# Shaping a nanobody against an RraB domain protein

The target is a protein from Pseudomonadota containing a regulator of ribonuclease activity B (RraB) domain. The site is a strongly acidic surface of helix, strands and loops, with aromatic and aliphatic side chains among the charges. All structures and outcomes here are computed predictions that no measurement has verified.

Target sequence: MTPTTHDYDAQRQETFDTFGEADVDLPERAVVDFLFFVEEADANWQAFEAELHTRGFETRREDEGDTLAASIGPILITAEEIWAQERVATEIALRHDFYPDGWELDVEVDDDADGED

Starting nanobody: EVQLVESGGGLVKPGGSLRLSCAASGFTVSDRYMAWFRQAPGKEREFVSAIRRSGKTKYVDSVKGRFTISRDNAKNSLYLQMNSLRAEDTAVYYCAAALIPASFLGLYPYWGQGTLVTVSS

Numbering runs sequentially along each chain rather than following an antibody scheme. Substitutions are always in the binder, and each mutant is compared with its parent, the best design so far.

## 1. S54D/S103N

Binder S54 lies against target F37 and hydrogen-bonds to target D101, while binder S103 grazes target L105. Is S54D/S103N likely to improve, impair or maintain binding?

It is predicted to impair it severely. No reliable pose emerges, but an aspartate beside target D101 may be repelled.

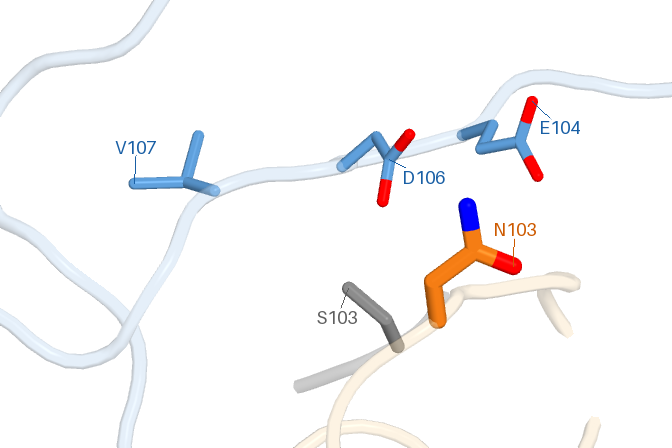
S103N overlaid on the parent's pose, with the old side chain gray, the new one orange and target E104, D106 and V107 blue. These views use one predicted model apiece and draw its polar contacts as dashes; only those that persist from model to model count as bonds in the text.

## 2. S54K/L99N

Binder S54 contacts target F37 and D101, and binder L99 rests on target T18 and E21. Is S54K/L99N favourable or unfavourable for binding?

Neither; it is predicted to be neutral, and the parent stays. In a shifted pose, the lysine pairs with target D101 and the asparagine hydrogen-bonds to the backbone of target E21. Binder R32 and R52 each lose a salt bridge, which may cancel the gains.

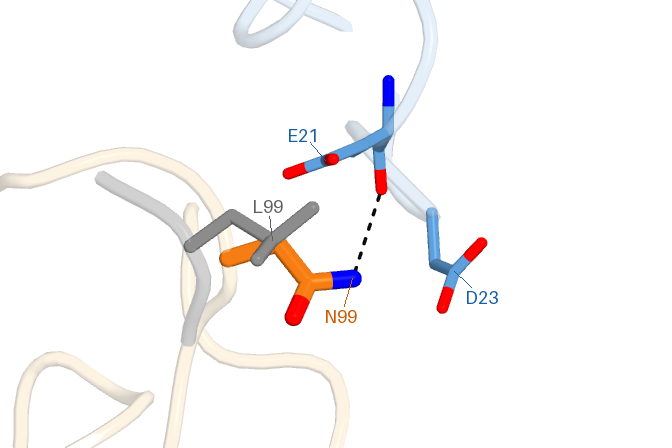
L99N near target E21 and D23, with the parent overlaid on the new pose.

## 3. R53K/K56S

Binder R53 forms a salt bridge with target E14, while binder K56 pairs with target D66 and touches target F37. Is the R53K/K56S mutant a stronger or weaker binder than the parent?

Neither; it is modelled as about on par and is not kept. The pose moves and neither new residue holds a lasting contact, suggesting that these salt bridges are dispensable here.

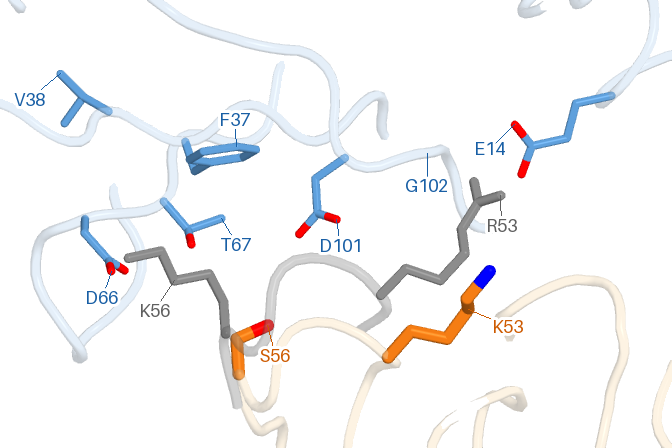
R53K/K56S with target E14, F37 and D66.

## 4. R52T/T57Y

Binder R52 pairs with target E62 and E104, lies against target L35 and D101, and hydrogen-bonds to target T67. Binder T57 only brushes target E64. Does R52T/T57Y improve binding?

No, predicted binding is far worse. The mutant cannot be placed confidently, but threonine plausibly lacks the reach and charge to serve this acidic cluster.

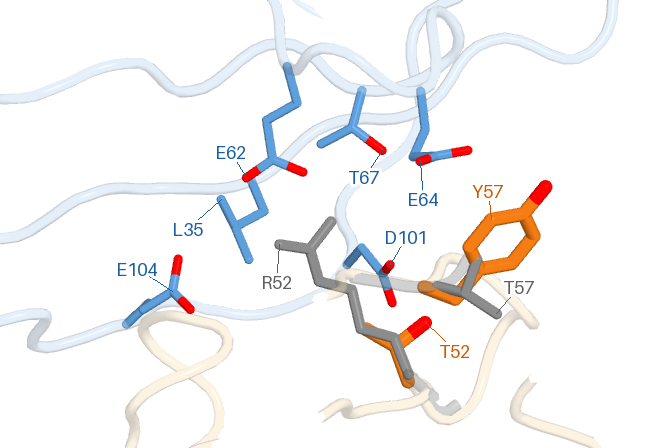
R52T/T57Y overlaid on the parent's pose, near target E62, E64 and E104.

## 5. P101R/G106M

Binder P101 sits on target W103 and E104, and binder G106 lightly touches target V24. Should I expect P101R/G106M to leave binding intact, or change it?

Expect a change for the worse. There is no dependable pose to explain it, though two long side chains may crowd CDR3, the binder's third binding loop, against the target.

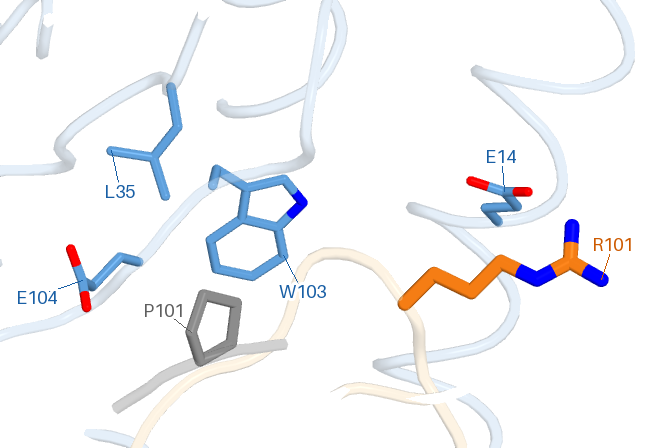
P101R overlaid on the parent's pose, near target W103 and E104.

## 6. R53P/F104D

Binder R53 pairs with target E14, and binder F104 leans on target V109. Would R53P/F104D improve, impair or maintain binding?

It is predicted to impair it, and the pose is uncertain. Mutant 3 tolerates losing the same salt bridge, so the cost may come from proline distorting the CDR2 loop, though the added acid cannot be excluded.

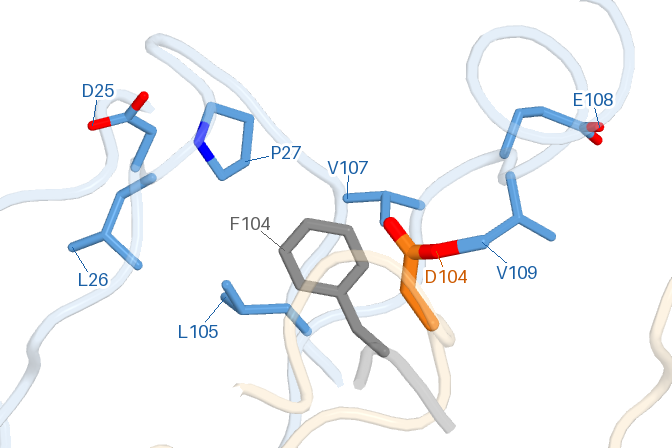
F104D among target L26, P27, V107 and V109.

## 7. L99V/L107Y

Binder L99 touches target T18 and E21, while binder L107 nestles against target V24 and L105. Is L99V/L107Y favourable or unfavourable?

Unfavourable, by prediction, with no trustworthy pose. Tyrosine may fit poorly on a hydrophobic patch that accommodates leucine, or the shorter valine may lose packing.

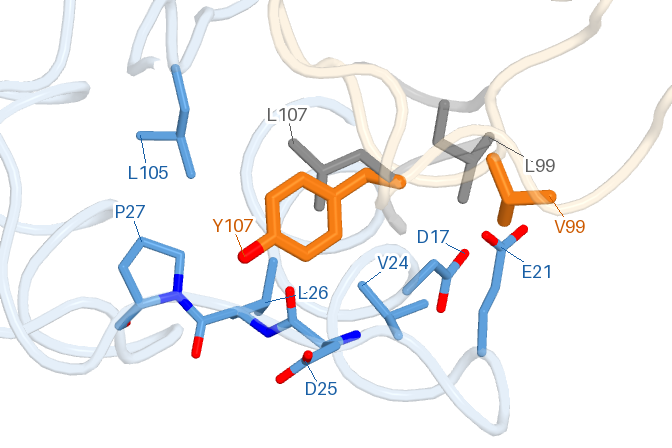
L99V/L107Y overlaid on the parent's pose, near target E21, V24 and L105.

## 8. R53Y/G106A

Binder R53 reaches target E14, and binder G106 skims target V24. Does the R53Y/G106A mutant bind more strongly or more weakly than the parent?

Neither; computed binding is about level, so the parent stands. The pose shifts, tyrosine finds no stable partner and alanine still skims target V24. The arginine again seems optional, and an extra methyl group at binder position 106 seems tolerable.

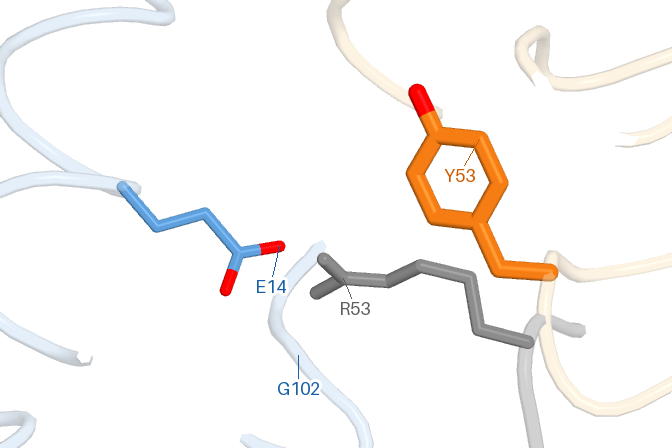
R53Y beside target E14 and G102.

## 9. K56R/P101G

Binder K56 lies on target F37 and pairs with target D66, while binder P101 rests on target W103 and E104. Does K56R/P101G improve binding?

Yes, predicted binding improves greatly, and this mutant becomes the parent. Arginine keeps the lysine's contacts, and glycine forms a backbone-to-backbone hydrogen bond with target L105. Replacing proline frees a backbone NH and loosens the loop, which may let CDR3 settle along the target's main chain. Arginine's flat charged group may also suit the aromatic ring and neighbouring acid, so neither substitution can take sole credit.

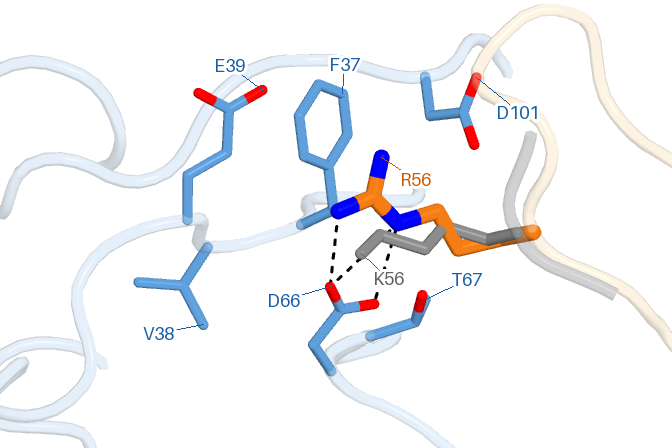
K56R with target F37, D66 and D101.

## 10. R32H/G106H

In the new parent, binder R32 forms a salt bridge with target E21, and binder G106 shares a main-chain hydrogen bond with target D25. Should I expect R32H/G106H to preserve binding, or change it?

Expect it to worsen. Binder H32 has no consistent contact, and binder H106 lies against target D25 without the hydrogen bond. Either lost interaction could account for the decline.

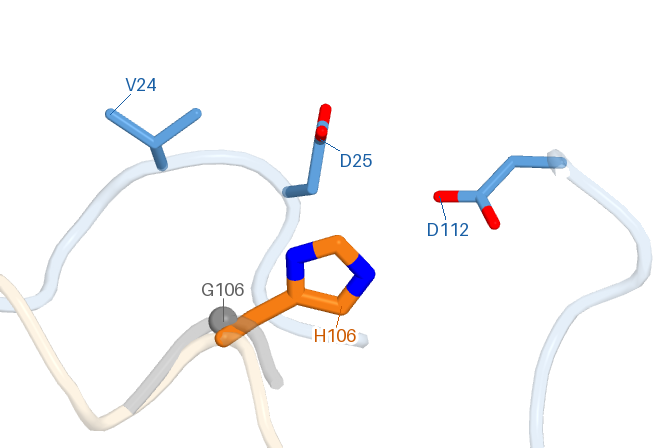
G106H near target V24 and D25.

## 11. R52G/L107T

Binder R52 bridges target E62 and E104, and binder L107 now sits against target L26 and L105. Is R52G/L107T likely to improve, impair or maintain binding?

It is predicted to impair it greatly, leaving no clear pose. The pair probably strips away both a charged anchor and useful hydrophobic packing.

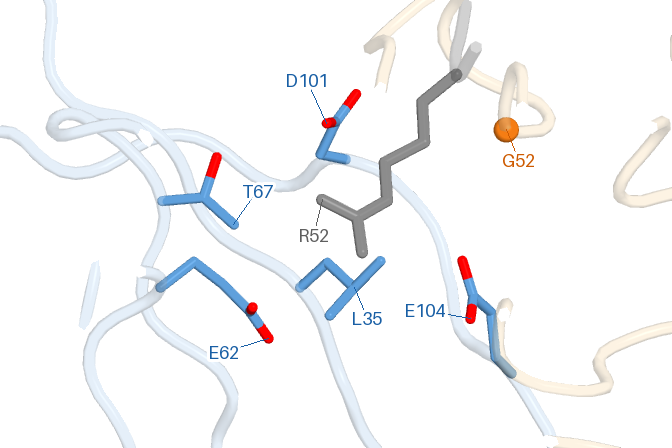
R52G with target L35, E62, D101 and E104.

## 12. S54R/I100N

Binder S54 touches target F37 and hydrogen-bonds to target D101 through both side chain and backbone. Binder I100 rests on target T18 and W103. Is S54R/I100N favourable or unfavourable for binding?

It is modelled as unfavourable. Yet arginine gains salt bridges with target D66 and D101, and asparagine hydrogen-bonds to target T18 and the backbone of target W103. Polar groups must shed water to make such contacts, so these may not repay the loss of isoleucine's hydrophobic surface and serine's hydrogen bonds.

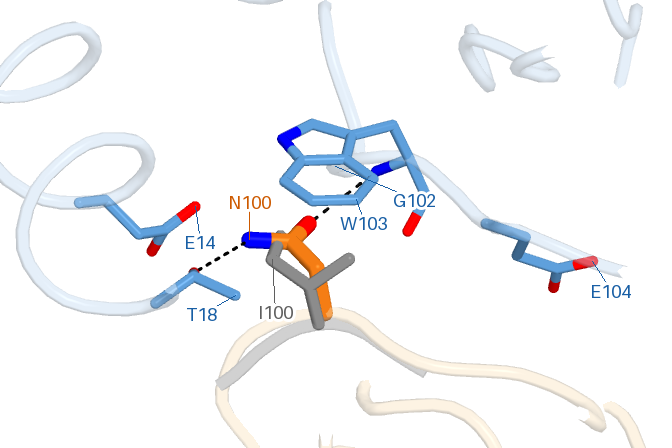
I100N beside target T18 and W103.

## 13. R56K/L107F

Binder R56 engages target F37 and D66, and binder L107 contacts target L26 and L105. Is the R56K/L107F mutant stronger or weaker than the parent?

Much weaker in the prediction, with an unresolved pose. Returning to lysine may undo part of the gain from mutant 9. The phenylalanine ring may also fit badly, as suspected for tyrosine in mutant 7.

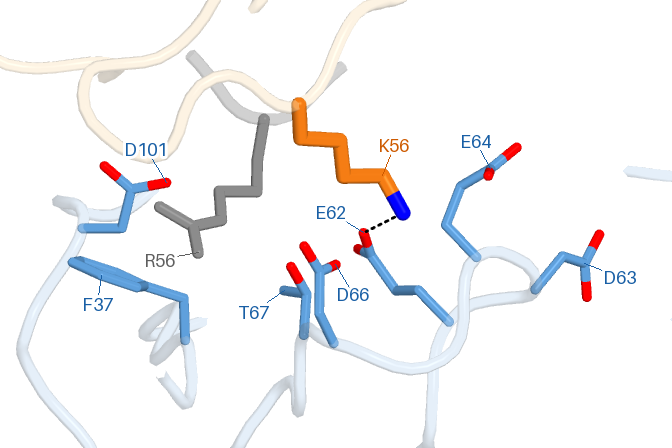
R56K near target F37, E64 and D66.

## 14. L99D/I100K

Binder L99 lies against target D17 and E21, and binder I100 against target T18 and W103. Does L99D/I100K improve binding?

No, it makes computed binding far worse. The pose shifts, with the aspartate close to the like charge of target E21 and the lysine scarcely reaching target E14. Repulsion and lost hydrophobic packing are the likely causes.

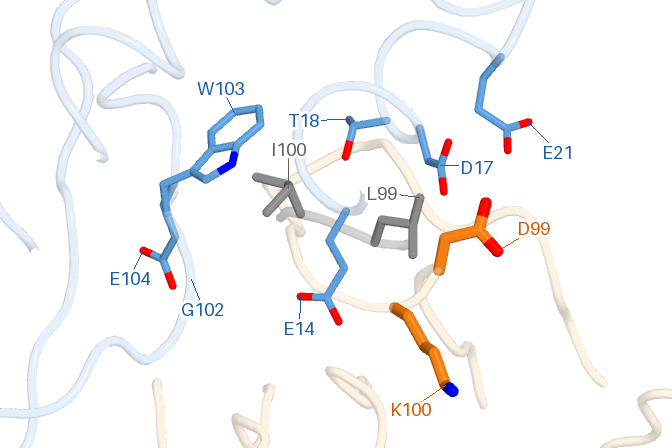
L99D/I100K with target E14, T18, E21 and W103.

## 15. R52N/P109I

Binder R52 pairs with target E62 and E104, and binder P109 touches target E21. Should I expect R52N/P109I to leave binding intact, or change it?

Expect a large change for the worse, with no reliable pose. Every replacement of binder R52 has fared this badly, which points to the arginine, although each comes with a second substitution.

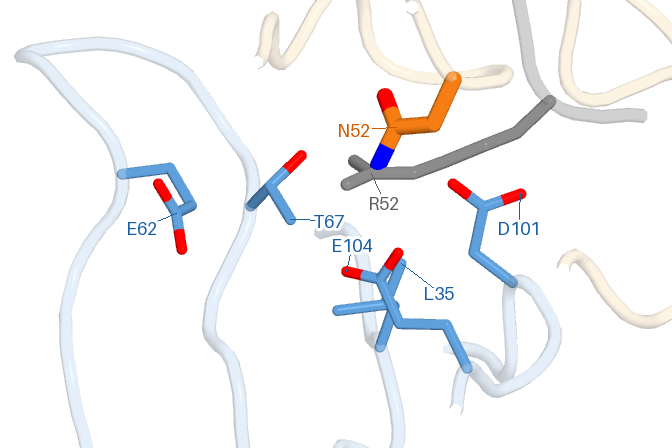
R52N among target L35, E62, D101 and E104.

## 16. A102G/S103T

Binder A102 rests on target E104, and binder S103 hydrogen-bonds to target D106. Would A102G/S103T improve, impair or maintain binding?

It is predicted to improve it, and this mutant becomes the parent. Glycine makes only glancing contacts, while threonine lies against target D106 and uses its backbone to hydrogen-bond with that residue and the main chain of target L105. Glycine's flexibility and threonine's preference for an extended backbone may together align the loop with the target.

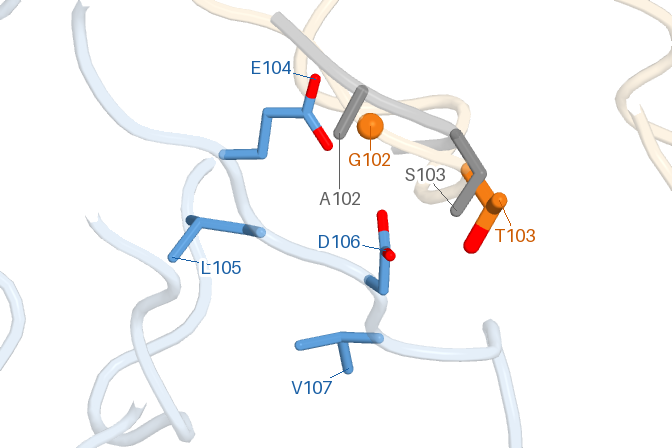
A102G/S103T along target E104, L105, D106 and V107.

## 17. F104D/L105P

Binder F104 now sits on target L26, P27 and V107, while the binder's own L105 has no regular partner. Is F104D/L105P favourable or unfavourable?

Neither; the prediction is neutral, and the parent is retained. Neither new residue holds the target, and binder T103 loses its backbone hydrogen bonds. A new main-chain bond between binder G101 and target W103, with binder I100 reaching target L105, may compensate.

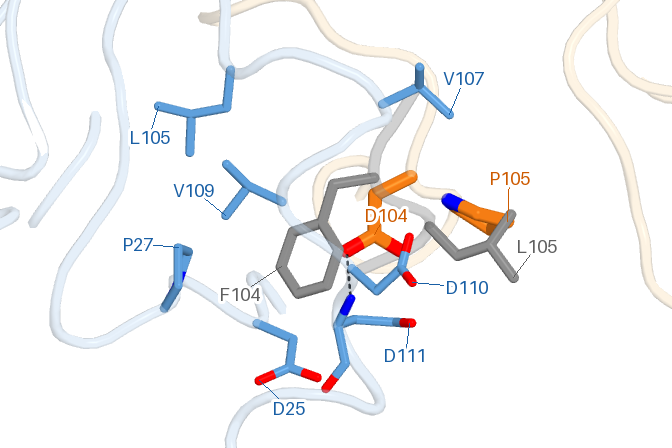
F104D/L105P near target P27, V107 and V109.

## Which design comes out best?

Mutant 16, carrying K56R/P101G/A102G/S103T, is predicted to bind far better than the starting nanobody. Confidence in its modelled interface is moderate.

Final sequence: EVQLVESGGGLVKPGGSLRLSCAASGFTVSDRYMAWFRQAPGKEREFVSAIRRSGRTKYVDSVKGRFTISRDNAKNSLYLQMNSLRAEDTAVYYCAAALIGGTFLGLYPYWGQGTLVTVSS

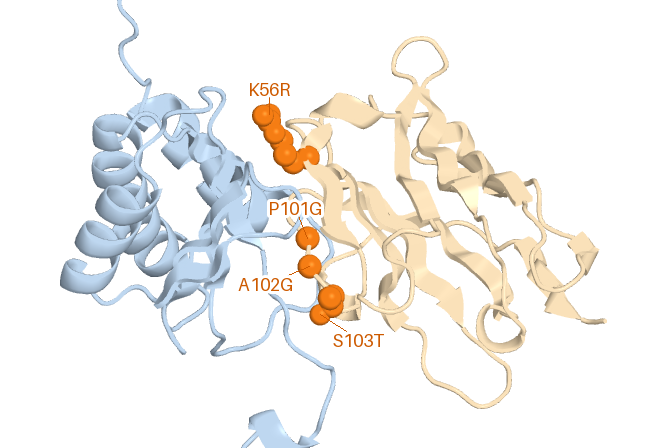
The final complex, with the target pale blue, the binder pale orange and the side chains changed by K56R/P101G/A102G/S103T as orange spheres.

## What does this target want from a binder?

In CDR2, the predictions favour well-placed positive charge: binder R52 between target E62 and E104, and binder R56 by target F37 and D66. Binder S54 supplies a small hydrogen-bonding partner for target D101. Salt bridges do not all count equally, and the one from binder R53 appears dispensable.

In CDR3, they favour glycines at binder positions 101 and 102 and threonine at 103, a stretch that pairs with the backbone of target L105, along with a small residue at binder position 106. Aliphatic side chains complete the fit, with binder I100 on target T18 and W103, and binder L107 on target L105.

Because substitutions come in pairs, individual warnings are inferences. The predictions argue against replacing binder R52 and, elsewhere in the binder, against acids at 54 or 99, proline at 53, polar residues at 100, bulk at 101 or 106, and aromatic rings or threonine at 107.